The target is L-rhamnose mutarotase from a Chloroflexota bacterium.

Target sequence: MAMHSAGPYMLKEWNTSMQRIAFALPIKPDRVDEYRRTHAAVWEELQEENTRAGIRNFSVFLFGHHAIGYLECDDWDRAGAYLDASDVQARWQALHEDILDVDTASGLVPLEMLEPVFYQE

Starting nanobody, numbered sequentially along the chain: QVQLQESGGGLVQAGGSLRLSCAASGTSLSNYRNGWYRQAPGKERELVAGILYSGTTFYADSVKSRFTISRDNAKNTVYLQMNSLKPEDTAVYYCAAPSFFSGTPLYWGQGTQVTVSS

Here is the predicted structure of the unmutated complex.
């Protein structure tokens, strides 16, 4: 079987840039049950968009009234830019506008990146 | 390629009105939160008004009741209606489409000058 040594799909180059991303996302205290409900049936379309963005191994956990997300990707900035432009992502975010605790002073959901402190294969 | 183009700025007397427009190309503005920001000489750029995915609006305290943000998805345009203008509203006004994931604006317009004379 012939290998394309300069192909864009060389696994060796792909694997050298993997990032592990964790974040916290605030939920309105009285809307945690609704957040749980929407995440019990995440749209297949959104899951496909996450995959197209290069996201793998995406898990979401609840802690009090925060969602804790963990995911892996090769380029977080590119993944974020892809999802920011996605119609599917926009519809998913619109569904959650009254569930997430949006900071109205900034107009942003304060997605807080978590500091990694330990990793074991 | 996403581009944002502001228009509608100018010179106006205190108490007057202006309507700013921000036309977008290369993407749908309804996929983003949209915001108007302003920067006066020597000051930091500040959020003036924003509109969420659902159409819910919010405003800086200094402009509440005087300014109104709106969005026309068919025209892919965001507006800022500015009434009862004061000299303190003098600034360059920018529209922006903030990133959900980074919290910083992904795209900025070039800005339009608003000057309010006493």
């Amino acid at each position: 079987m012939a290998m394309h040594s300069a192909g864009p799909y060389m696994l060796k180059e792909w694997n050298t840039s993997m990032q592990r991303i964790a974040f916290a996302l605030p939920i309105k205290p009285d809307r945690v049950d609704e957040y749980r409900r929407t995440h019990a049936a995440v749209w297949e379309e959104l899951q496909e968009e996450n995959t197209r963005a290069g996201i793998r191994n995406f898990s979401v956990f609840l802690f009090g009234h925060h969602a804790i997300g963990y995911l892996e990707c090769d380029d977080w900035d590119r993944a974020g830019a892809y999802l920011d432009a996605s119609d599917v992502q926009a519809r998913w975010q619109a569904l959650h506008e009254d569930i997430l605790d949006v900071d109205t002073a900034s107009g942003l959901v304060p997605l807080e990146m978590l500091e990694p402190v330990f990793y074991q294969e | 390629q996403v581009q944002l183009q502001e228009s509608g700025g100018g010179l106006v007397q205190a108490g007057g009105s202006l309507r700013l427009s921000c036309a977008a190309s290369g993407t749908s503005l309804s996929n983003y939160r949209n915001g108007w920001y302003r920067q006066a000489p020597g000051k930091e750029r500040e959020l003036v008004a924003g509109i969420l995915y659902s159409g819910t609006t919010f405003y800086a305290d200094s402009v509440k009741s005087r300014f109104t943000i709106s969005r026309d998805n068919a025209k892919n345009t965001v507006y800022l209606q500015m009434n009862s203008l004061k000299p303190e509203d003098t600034a360059v006004y920018y529209c922006a489409a903030p990133s959900f994931f980074s919290g910083t604006p992904l795209y900025w317009g070039q800005g339009t000058q608003v000057t309010v004379s006493s």

All structures and binding changes described here come from computer prediction, and none has been measured.

The first mutant carries N31S in CDR1 of the nanobody. N31 hydrogen bonds to the target's D87 and the backbone of A85, and rests against A90. The change is predicted to destabilize the complex. No reliable pose emerges, so new contacts cannot be read, but serine may be too short to bridge both partners.

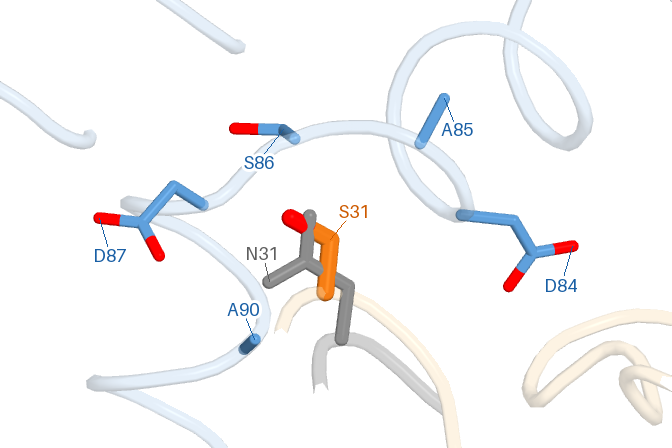
N31S near target residues A85, D87 and A90, with the old side chain in gray, the new one in orange and the target in blue. In every panel, a dashed line is a polar contact in that particular model; the text counts only contacts that most of the models share.

Y53R replaces a CDR2 tyrosine that lies against Q93, A94 and E97 of a target helix and bonds to E97 through its backbone. This mutant ranks lower than the start, and its placement is uncertain. Arginine might seem a natural partner for E97, but the helix surface probably suits a flat ring better than a flexible, charged chain.

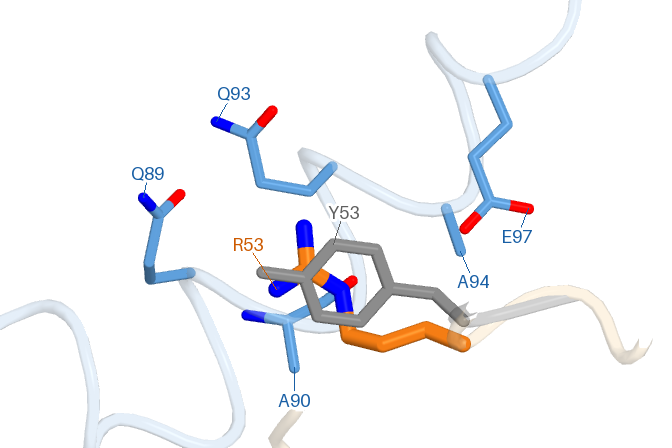
Y53R, laid onto the starting pose, with target residues Q93, A94 and E97.

N31S returns together with F101Y in CDR3, where F101 sits among the target's W76, G80, L83, D84 and Q89. The calculation disfavors the pair and gives no dependable pose. Since N31S does the same alone, this says little about the added hydroxyl.

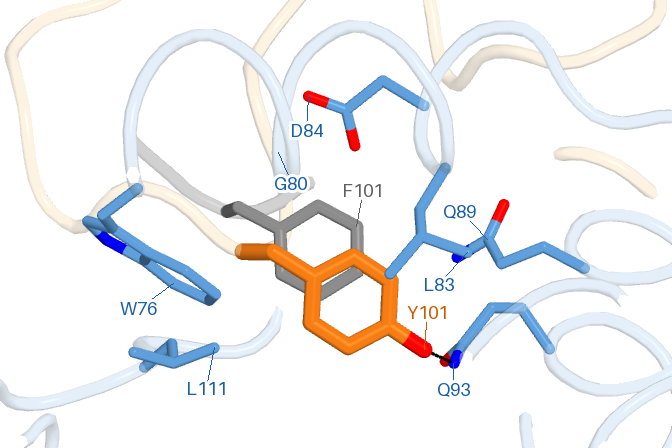
F101Y among target residues W76, G80, L83, D84 and Q89.

P98F alters a CDR3 proline that touches L108 in a target loop. The predicted effect is strongly positive, and this mutant becomes the working design. F98 touches the same leucine, so the contacts alone do not explain the size of the gain. The ring may cover more nonpolar surface, or removing proline may let CDR3 settle differently.

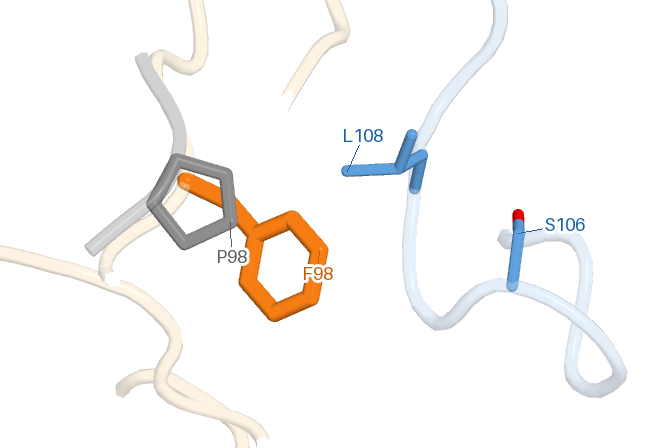
P98F beside target residues S106 and L108.

F58S removes a CDR2 ring that rests on the target's S106 and G107. The ranking is essentially unchanged, and the working design keeps F58. Serine bonds to the backbone of target T104 and touches A105. The binder's R33 moves its hydrogen bond from target G107 to L108, while both R33 and F98 stop packing against L108. Gains and losses appear to cancel, suggesting that a ring is dispensable at 58.

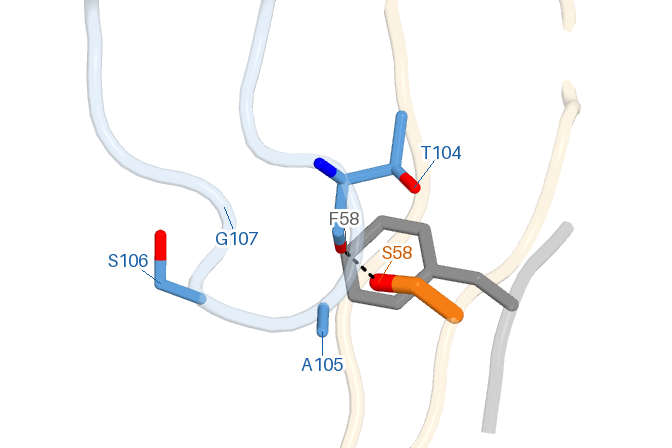
F58S along target residues T104 to G107.

S54E and G103E are tested together. In CDR2, S54 bonds to the target's E97 through both side chain and backbone, while G103 in CDR3 only grazes target L108. The mutant ranks far lower. E54 keeps the backbone bond and touches the target's A94 and E97, E103 meets V109, and the binder's N31 loses its packing against D87. One new carboxylate lies beside an acid and the other beside a hydrophobic residue, so either could be responsible.

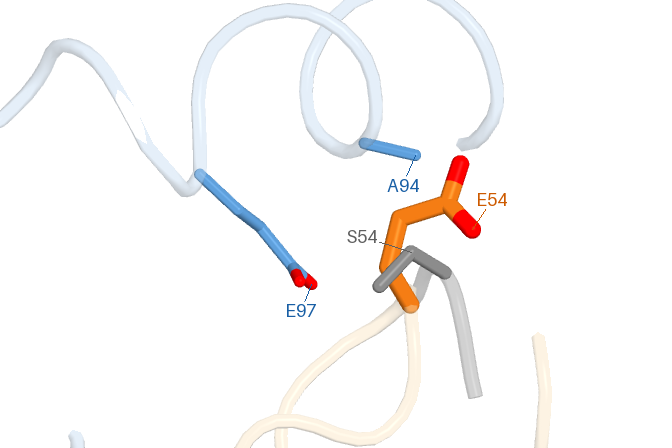
S54E next to target residues A94 and E97.

The next mutant combines R33A with Y53R. R33, in CDR1, bonds to the target's G107 backbone and touches L108, and Y53 spans target A90, Q93, A94 and E97. Together the changes are predicted to destabilize the complex greatly. A33 makes no lasting contact. R53 bonds to Q93 but leaves A94 and forms no salt bridge with E97, and the binder's N31 and Y32 also lose packing. Y53R is unfavorable alone, so the cost of R33A is unclear.

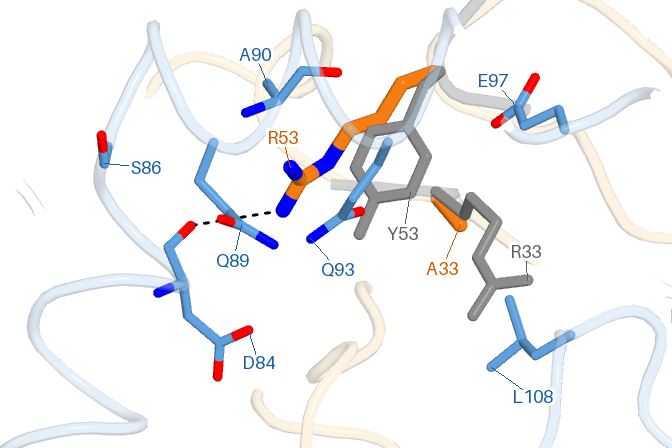
Y53R and R33A, with target residues including A90, Q93, E97 and L108.

S54A takes away the serine hydroxyl that bonds to the target's E97. The calculation favors this mutant, and it becomes the working design. A54 nestles against A94 and E97 and keeps its backbone bond. Although Y53 no longer packs against E97, the binder's G55 and T56 now bond to that glutamate through their backbones, and T56 through its side chain too. Giving up one hydrogen bond seems to let the whole turn close around the acid.

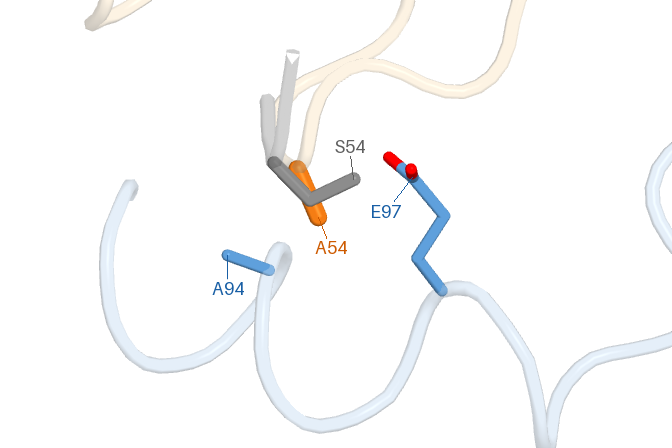
S54A next to target residues A94 and E97.

Y53R, A54P and F58Y change CDR2 at three places. Y53 and A54 cover the target helix around A94 and both bond to E97, while F58 here touches target T104. The predicted effect is strongly negative, with no trustworthy pose. Besides the known cost of Y53R, proline lacks the backbone NH that likely binds E97. F58Y cannot be judged separately.

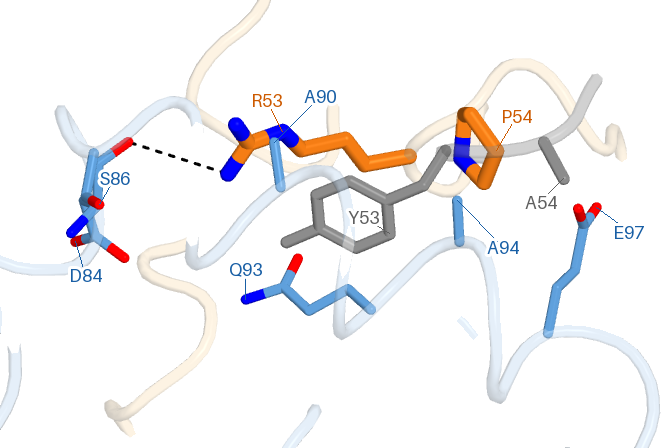
Y53R and A54P, with target residues including A90, Q93, A94 and E97.

S99A removes a CDR3 hydroxyl that bonds to the target's D84. The mutant ranks below the working design. A99 merely touches D84, the binder's N31 loses its bond to A85, and Y32 leaves D84, although F101 gains contact with target L111. Unlike at 54, no new hydrogen bonds make up for the loss, so this serine probably helps hold both CDR3 and CDR1 in place.

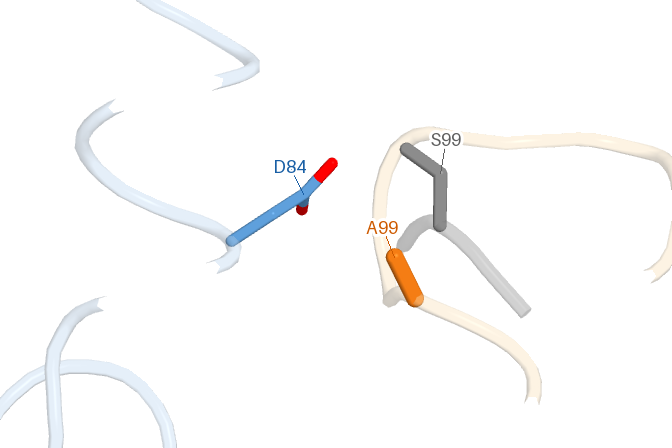
S99A facing target residue D84.

N31K, Y53F and F101Y come as a set. The original residues engage the target at A85, D87 and A90, along A90 to E97, and around W76, L83 and D84, respectively. The set is disfavored by the calculation. K31 forms a salt bridge with D87 but leaves A90, and F53 keeps all of the tyrosine's contacts. Y101 trades D84 for L111, which the binder's F100 no longer reaches, and framework L47 loses target S106. Crowding between the CDR3 rings is one possible cause, but no change is isolated.

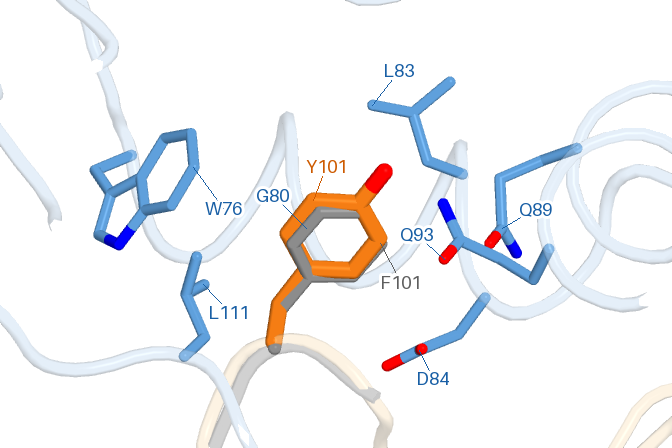
F101Y with target residues W76, L83, D84, Q89 and L111.

Another mutant joins R33P, T56S and G103M. By now R33 only brushes target residues G107 to V109, T56 bonds to E97, and G103 hardly reaches L108. The combination is predicted to stabilize the complex, and all three changes enter the working design. P33 rests on L108, S56 preserves the bonds to E97, and M103 stretches across L108, V109, P110 and L111. Better nonpolar coverage of this target loop is a plausible reason, though the credit cannot be divided.

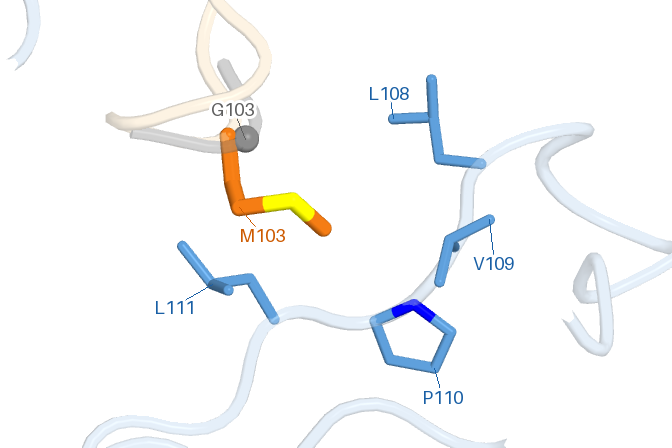
G103M over target residues L108, V109, P110 and L111.

Y32L swaps a CDR1 ring that leans on the target's D84. The predicted effect is neutral, so Y32 stays. Leucine makes the same contact, which suggests that moderate bulk is enough here.

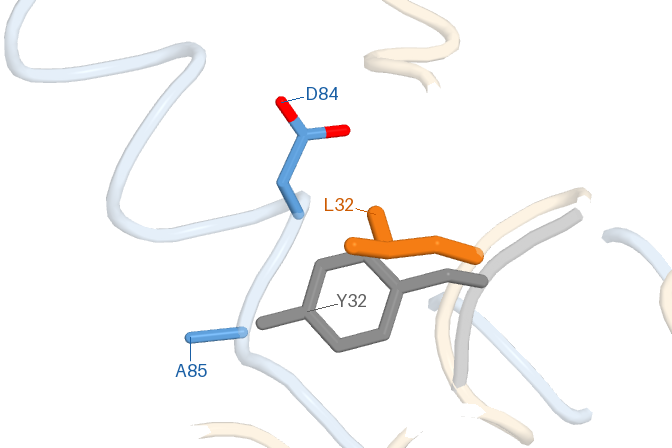
Y32L beside target residues D84 and A85.

G55N adds a side chain to the CDR2 glycine whose backbone bonds to target E97. The mutant ranks about level with the working design and is not kept. N55 retains that bond and adds no contact.

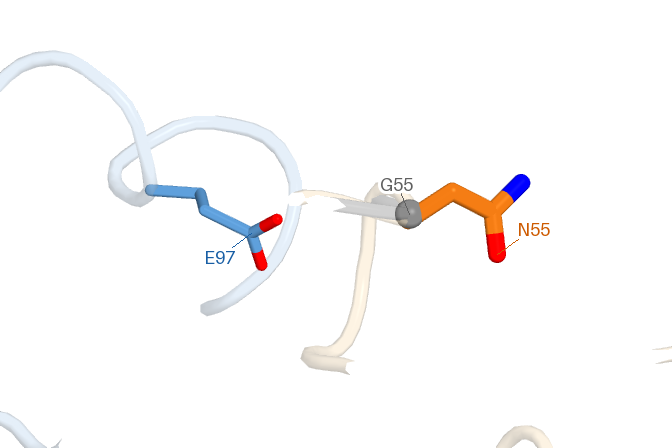
G55N near target residue E97.

G55S places a smaller side chain on the same E97-bonded backbone. The calculation shows no real preference, and glycine remains. Serine also makes only the backbone bond, so this position seems to contribute through its main chain.

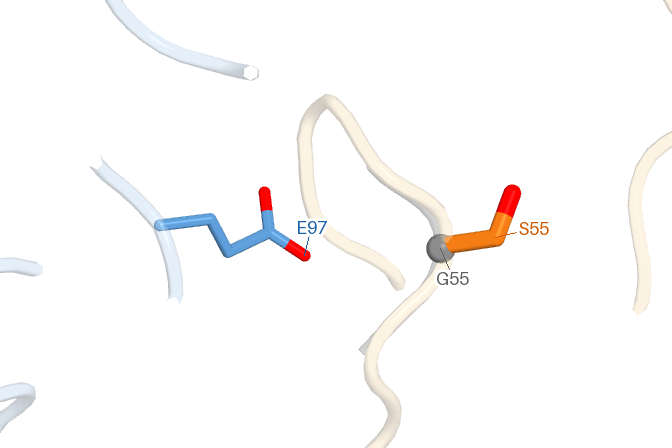
G55S near target residue E97.

N31I, F58I and F100L put an aliphatic residue in each CDR. N31 bonds to the target's D87, F58 lies on S106 and G107, and F100 contacts L25, Q93 and L111 while its backbone bonds to D84. This mutant is strongly disfavored. I31 has no steady partner, I58 shifts to target V102 and T104, and the binder's L52 leaves V102. L100 keeps the D84 bond but otherwise touches only A90. Losing the amide at 31 and the ring's reach at 100 may both contribute.

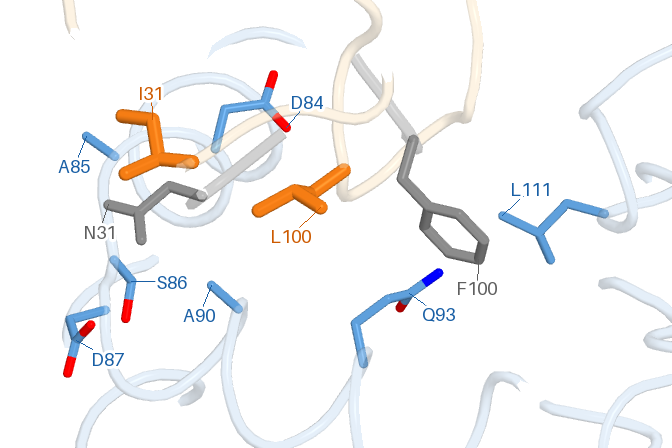
F100L and N31I, with target residues including D84, D87, A90, Q93 and L111.

Y53N and A54P are combined with L106V in CDR3. Y53 and A54 cover the helix near target A94 and bond to E97, whereas the binder's L106 scarcely meets D84. The result ranks much lower. N53 bonds only to Q93, P54 simply touches E97, and V106 has no stable contact. All four backbone bonds from binder positions 53 to 56 to E97 disappear, which is the likeliest explanation.

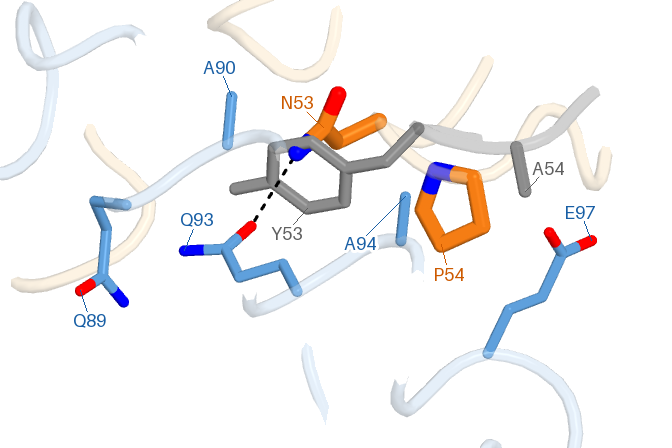
Y53N and A54P, with target residues including Q93, A94 and E97.

F58N is paired with L106A. F58 rests on the target's S106 and G107, and the binder's L106 is only marginally in contact with D84. The predicted effect is positive, and both changes join the working design. N58 touches G107 and bonds to its backbone, A106 stays clear of the target, and the binder's L52 loses target V102. An amide plausibly suits this exposed backbone, but serine at 58 made a backbone bond without a net gain, and trimming residue 106 may also matter.

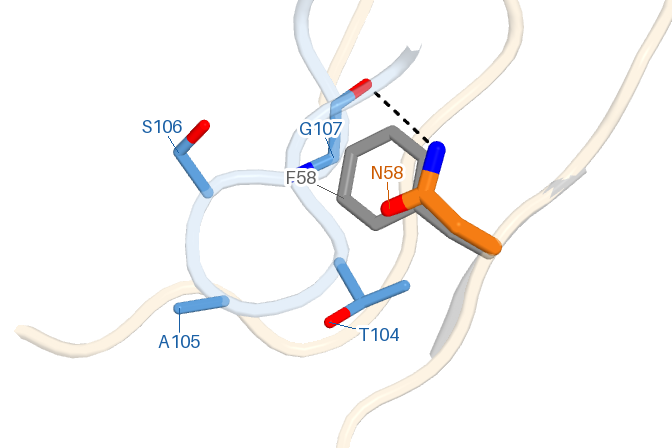
F58N along target residues T104 to G107.

F101L replaces the ring that contacts the target's W76, G80, L83, D84 and Q89, at a position whose backbone now also bonds to D84. This single change is predicted to destabilize the complex severely, so F101 is retained. Leucine reaches only W76 and G80, and the backbone bond is gone. Added contacts from the binder's L52 and M103 do not compensate. The site appears to need the size and flat shape of a ring as well as hydrophobicity.

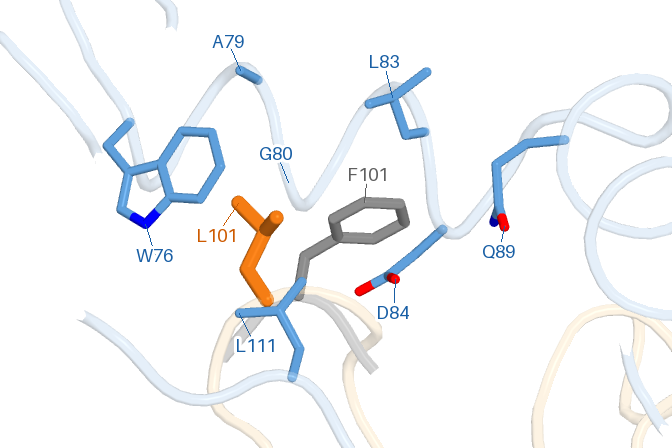
F101L among target residues W76, G80, L83, D84 and Q89.

The best design overall carries R33P, S54A, T56S, F58N, P98F, G103M and L106A. It ranks far above the start, and its interface is predicted with confidence.

Final sequence: QVQLQESGGGLVQAGGSLRLSCAASGTSLSNYPNGWYRQAPGKERELVAGILYAGSTNYADSVKSRFTISRDNAKNTVYLQMNSLKPEDTAVYYCAAFSFFSMTPAYWGQGTQVTVSS

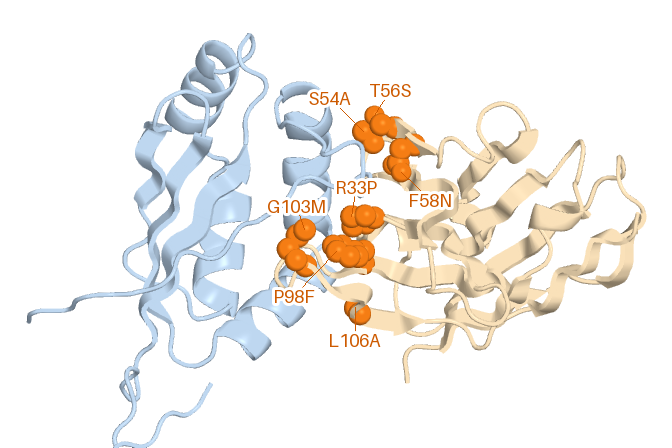
The final complex, with the target in pale blue, the binder in pale orange and the side chains that differ from the start as orange spheres.

Against this target, the predictions favor aromatic packing from CDR3, supported by neutral hydrogen bond donors at the target's acids. The clearest single-change evidence is for phenylalanine at binder position 101, by the target's W76 and L83, and at 98, by L108. F100 spans target L25, Q93 and L111, though it is never changed alone. Binder S99 should keep its hydroxyl for D84, and N31 its amide for A85 and D87.

In CDR2, the calculation prefers a ring at 53 against the helix, alanine at 54, and a small hydroxyl residue at 56, with the backbone of this turn free to bind the target's E97. Nonpolar residues at 33 and 103 and asparagine at 58 appear to suit the target loop from G107 to L111, although their support comes from combined changes. Binder positions 32 and 55 tolerate the substitutions tried.

The changes to avoid on these predictions are serine at 31, arginine at 53, alanine at 99 and leucine at 101. Proline at 54 and glutamate at 54 or 103 are suspect too, appearing only in strongly disfavored combinations. No mutant that adds a charged side chain ranks higher, even when it gains a salt bridge.